Editing a nanobody against a Desulfovibrio anti-sigma factor antagonist

The target is an anti-sigma factor antagonist from Desulfovibrio: MMSTRQIWKAEQQGSAIALSGEIDYTVTTQVRSYLLEQAGQGTGAMSLHLGELEYLDSSGLAVLIELRRVLMQAGRSLTVTAVSAQVRKIFNLTQVGQLFGV

The starting nanobody, numbered sequentially like the target, is: QVQLQESGGGLVQAGGSLRLSCAASGSILEYYFRGWYRQAPGKQREFVAISDRGLQADAGSVKGRFTISRDNAKNTVYLQMNSLEPEDTAVYYCNVLEGSSAYWGQGTQVTVSA

All structures and binding effects described here are computed predictions, not measurements.

The first variant, F33D+A57R, comes out behind the starting design in the prediction. Originally, the binder's Phe33 in CDR1 rests against target Ser58, and its Ala57 in CDR2 against target Ile65. With both residues charged, no reliable binding arrangement emerges, so the contacts cannot say which edit is responsible. The starting design remains the reference.

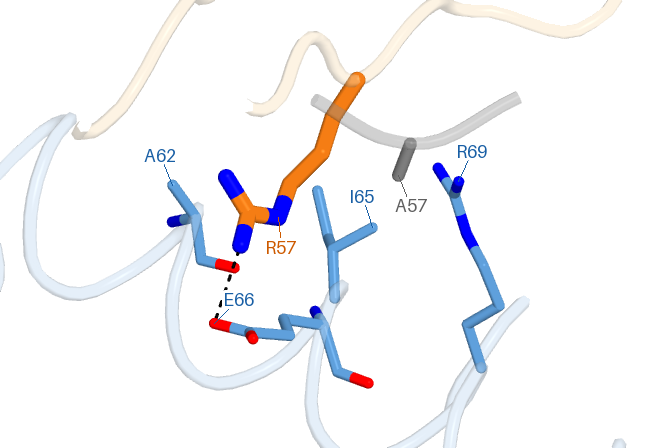
A57R beside target Ala62, Ile65, Glu66 and Arg69, with the old side chain gray, the new one orange and target residues blue. These views use one predicted model apiece and draw its polar contacts as dashes; some don't hold up in repeat predictions, and the text doesn't count them.

With F33L, predicted binding is much stronger. Where phenylalanine met only target Ser58, leucine also reaches Leu61 and Ala62, suggesting that a smaller, flexible hydrophobic side chain fits this helix better. The whole binder shifts: its Phe47 gains a backbone hydrogen bond with target Gln95 and its Ile50 meets Val96, while contacts with Tyr25 and Ile90 are lost. This variant becomes the reference.

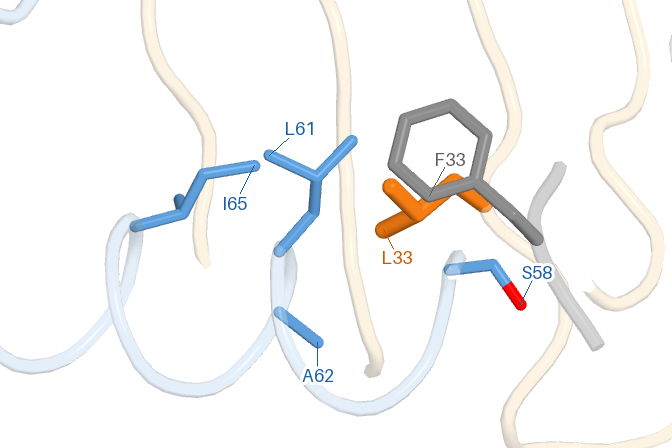
F33L with target Ser58, Leu61, Ala62 and Ile65.

L55N, in CDR2, comes out ahead in the prediction and is carried forward. Leucine lay against target Glu66. Asparagine keeps that contact and adds one with target Arg69, including a hydrogen bond. A polar amide plausibly suits these charged neighbors better than a hydrocarbon does.

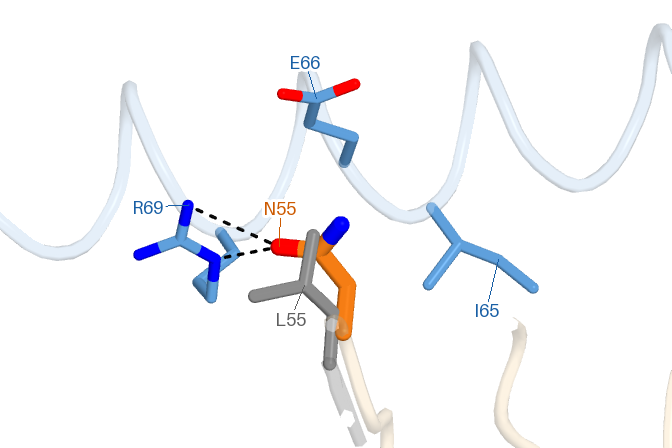
L55N with target Ile65, Glu66 and Arg69.

A59L weakens predicted binding, and the reference stays. The binder's Ala59, in CDR2, only grazed target Gln98, and leucine finds no lasting partner. Nearby, binder Ala57 loses touch with target Leu99, so the added bulk may disturb existing packing while offering nothing in return.

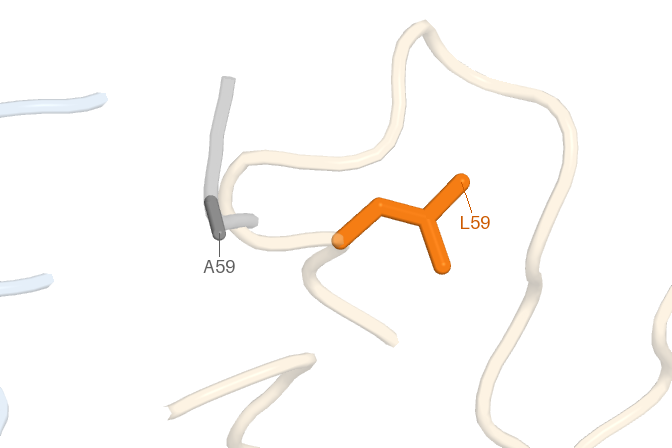
A59L, with the old binder laid onto the new pose and no target residue close enough to draw.

A102V leaves the prediction about level and is not kept. Alanine and valine at this CDR3 position both lean on target Leu93, so the extra carbons find no new partner. Elsewhere, a backbone hydrogen bond between binder Tyr31 and target Ser58 drops out, at no evident net cost.

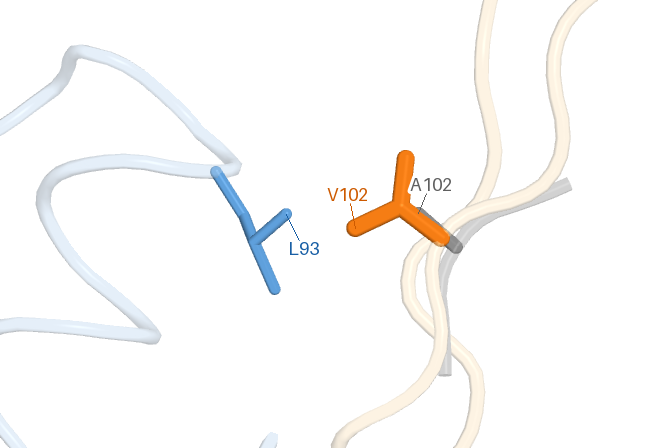
A102V with target Leu93.

For D52V+S100V, predicted binding is stronger, and the pair joins the reference. In CDR2, Asp52 sat against target Ala62; valine touches both Ala62 and Ile65, putting a nonpolar group on a nonpolar surface. In CDR3, Ser100 only skimmed the target, whereas valine settles against Tyr55, Asp57 and Ile90. Binder Ile50 also picks up target Ile65, though Leu33 loses several contacts. Either valine, or both, could account for the gain.

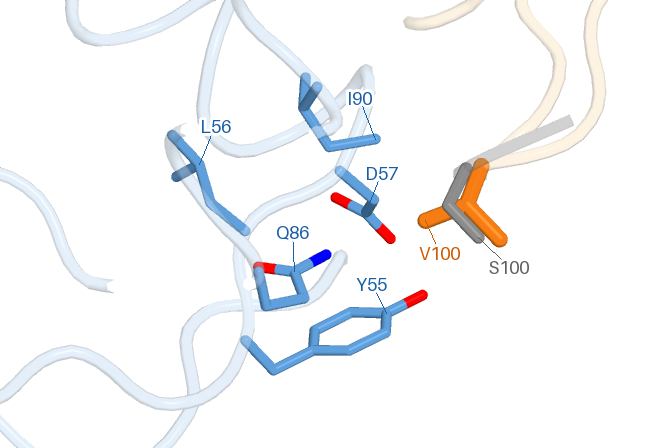
S100V with target Tyr55, Leu56, Asp57, Gln86 and Ile90.

R53Y+G99S makes little difference to predicted binding and is set aside. In CDR2, tyrosine rests on target Ala62, which Arg53 hardly reached. In CDR3, serine preserves Gly99's backbone hydrogen bonding to target Ser58 and adds a hydrogen bond to Tyr55. Why these additions bring no benefit is unclear.

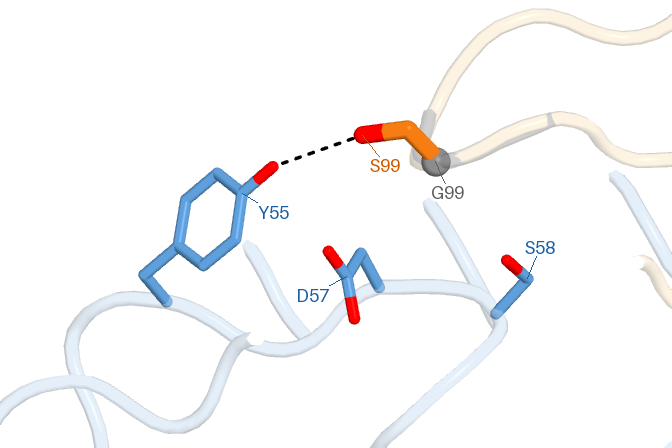
G99S with target Tyr55, Asp57 and Ser58.

L97K+G99R falls far behind in the prediction, leaving the reference unchanged. In CDR3, Leu97 contacted target Ser58, while lysine lies against Leu93 and Thr94, a largely nonpolar setting for a charge. Arg99 reaches target Tyr25 and Asp57 but gives up glycine's backbone-to-backbone hydrogen bond with Ser58. Binder Tyr31 also loses its bond to Ser58, and Val100 its contact with Tyr55. A poorly placed charge or a crowded loop could each be the cause.

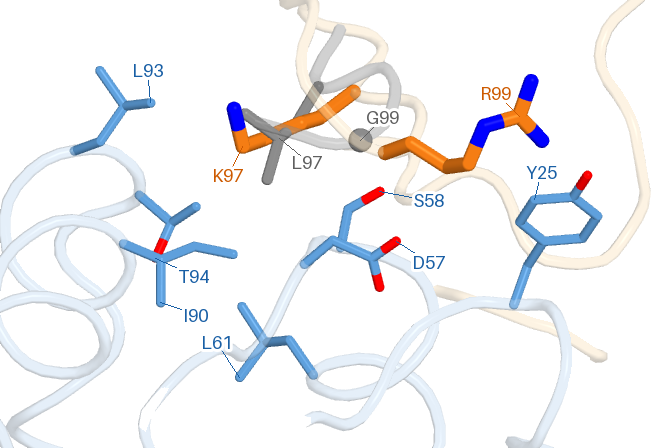
L97K+G99R with target Tyr25, Asp57, Ser58, Leu61, Ile90, Leu93 and Thr94.

With L97F, predicted binding holds about steady, so leucine stays. Phenylalanine meets target Leu93 and Thr94, as lysine did, and trades leucine's packing against Ser58 for a backbone hydrogen bond. Binder Leu33 gains contacts while Tyr31 and Ile50 lose some. The site appears to accept a larger hydrophobic residue without rewarding it.

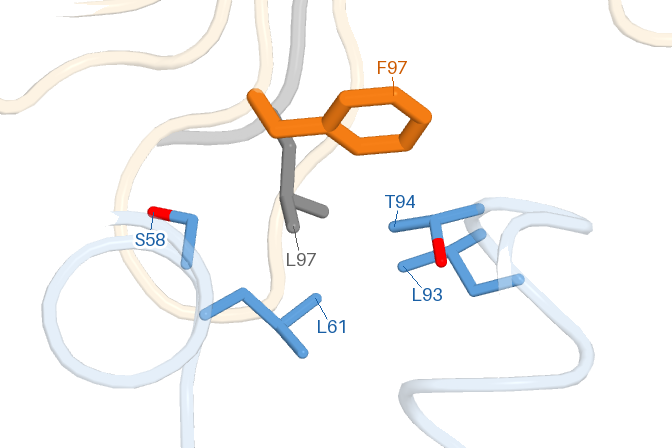
L97F with target Ser58, Leu61, Leu93 and Thr94.

V100P+A102L comes out roughly even in the prediction and is not adopted. Proline only brushes target Tyr55, Asp57 and Ile90, where valine sat snugly, and Leu102 touches the same target Leu93 as alanine. Binder Leu33 regains contact with target Ser58 and Ile65, which may offset the looser fit of CDR3.

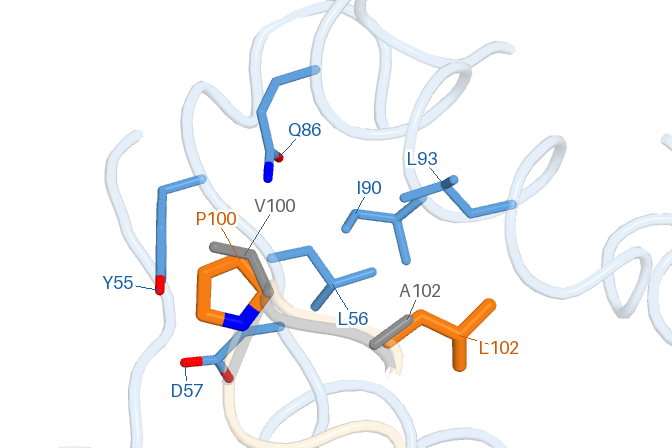
V100P+A102L with target Tyr55, Leu56, Asp57, Gln86, Ile90 and Leu93.

Predicted binding is much weaker with L33I+A57N, and both edits are dropped. Isoleucine touches target Ser58, Leu61 and Ala62, where the reference's Leu33 holds only Leu61. However, Asn57 loses alanine's contact with target Leu99, and binder Phe47 loses its backbone hydrogen bond with Gln95. A polar residue beside Leu99 is a plausible culprit, though isoleucine's branching near the backbone could also matter.

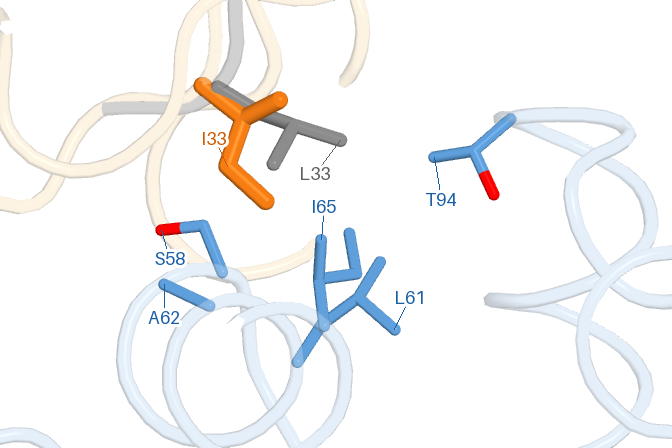
L33I with target Ser58, Leu61, Ala62, Ile65 and Thr94.

N55M+A57Y also lands far behind in the prediction and is discarded. Methionine keeps asparagine's neighbors, target Glu66 and Arg69, but lacks its polar amide. Tyrosine still touches target Leu99, yet binder Phe47 loses Leu99 and Ile50 loses Ile65. The large ring may push this face of the nanobody away, although the two edits cannot be separated.

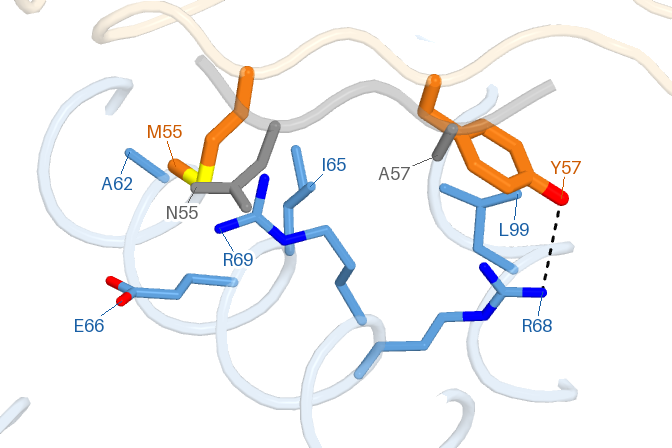
N55M+A57Y with target Ala62, Ile65, Glu66, Arg68, Arg69 and Leu99.

L33Y+A57I makes predicted binding much weaker, so the reference stands. Tyr33 adds target Thr94 to leucine's Leu61 contact, and Ile57 adds Ile65 to alanine's Leu99 contact. Meanwhile binder Tyr31 loses its hold on target Ser58 and Ser59, which Tyr32 now touches, and Ile50 loses Ile65. The larger residues seem to displace their neighbors, and a poor fit for a ring at 33 would agree with the earlier gain from F33L.

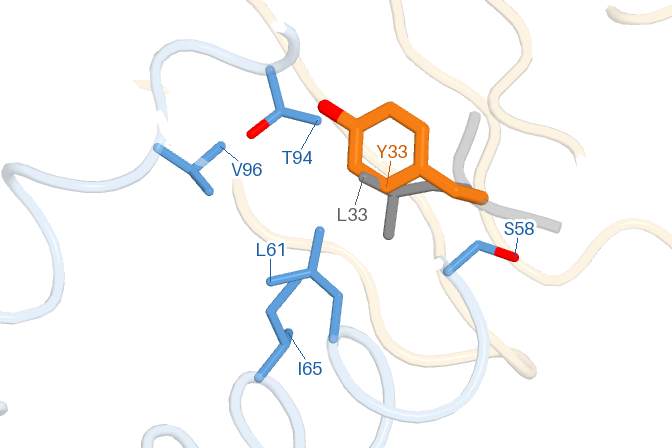
L33Y with target Ser58, Leu61, Ile65, Thr94 and Val96.

Y32R, in CDR1, comes out behind in the prediction and is not retained. Tyrosine barely reached target Ser58, arginine makes no consistent contact, and binder Leu33 actually gains some. The contacts do not explain the decline; perhaps Tyr32 helps shape its own loop.

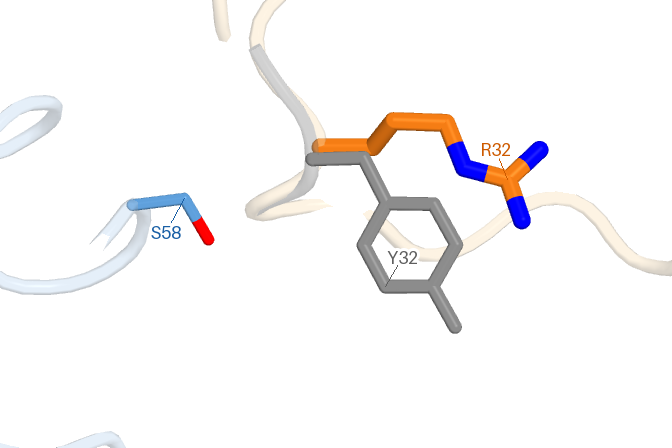
Y32R with target Ser58.

D58G leaves predicted binding essentially unchanged, and aspartate stays. This CDR2 residue formed a salt bridge with target Arg69 in the starting design, but in the reference it only grazes Leu99, as does glycine. Its side chain apparently contributes little in this pose.

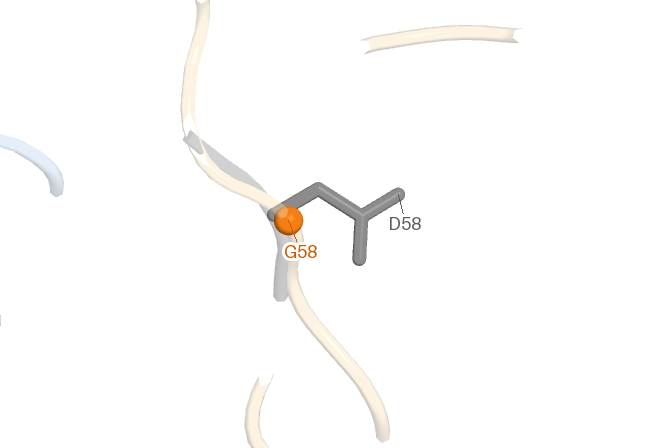
D58G, with no target residue close enough to draw.

With V52M+L97H, predicted binding drops sharply, and neither edit is kept. Methionine retains target Ala62 but loses valine's contact with Ile65. Histidine, like phenylalanine before it, meets target Leu93 and Thr94 and makes a backbone hydrogen bond with Ser58, while binder Val100 loses Ile90. Since phenylalanine was tolerated, histidine's polarity is a likelier problem than its size, but Met52 could equally be responsible.

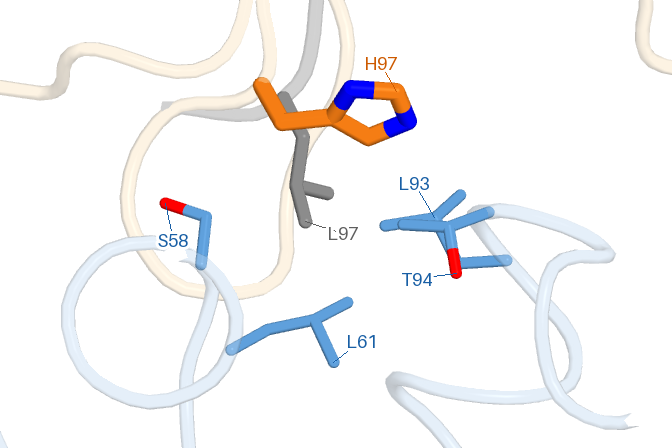
L97H with target Ser58, Leu61, Leu93 and Thr94.

R53Y alone comes out about level in the prediction and is not carried forward. Tyrosine again rests against target Ala62, which arginine only skimmed. That extra contact seems to be worth little, consistent with the earlier pairing with G99S.

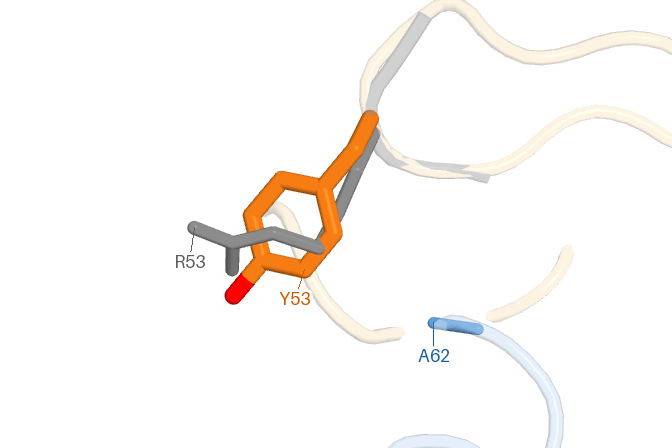
R53Y with target Ala62.

The best design overall carries F33L+D52V+L55N+S100V. It has a confidently modelled interface, and its predicted binding is much stronger than that of the starting nanobody.

Its sequence is: QVQLQESGGGLVQAGGSLRLSCAASGSILEYYLRGWYRQAPGKQREFVAISVRGNQADAGSVKGRFTISRDNAKNTVYLQMNSLEPEDTAVYYCNVLEGVSAYWGQGTQVTVSA

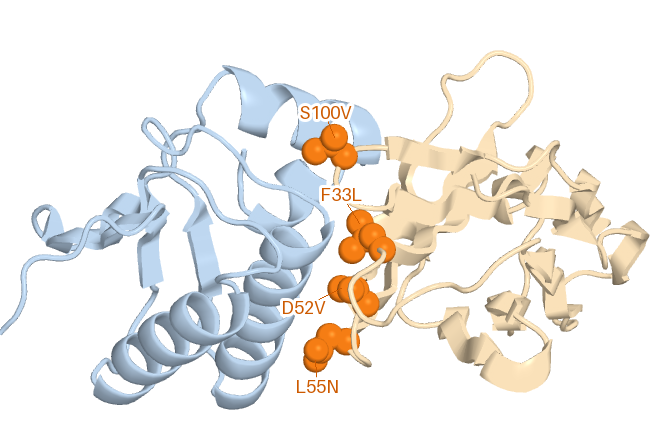
The final complex, with the target pale blue, the binder pale orange and the side chains that differ from the start as orange spheres.

Against this target, the predictions favor modestly sized hydrophobic side chains along the helix bearing Leu61, Ala62 and Ile65. The binder supplies Leu33, the clearest single gain, together with Ile50 and Val52. Beside target Glu66 and Arg69, they favor a polar asparagine at binder position 55, although its hydrogen bond does not persist in the final model.

Binder Tyr31 and Gly99 hold target Ser58 through backbone hydrogen bonds. The framework residues Tyr37, Arg45 and Phe47, none of them edited, hydrogen-bond around target Thr94 and Gln95. In CDR3, Val100 covers target Tyr55, Asp57 and Ile90, and Ala102 meets Leu93. Nonpolar residues appear to suit binder positions 97, 100 and 102, with some freedom in shape, while positions 53 and 58 tolerate the changes tried.

The predictions favor keeping the binder's Tyr32, Ala57 and Ala59. Every variant that replaces Ala57 falls behind, though always alongside a second edit. With the same caveat, they argue against charge at binder position 33, lysine or histidine at 97 and arginine at 99. Added bulk deserves particular caution where it costs neighboring residues their contacts.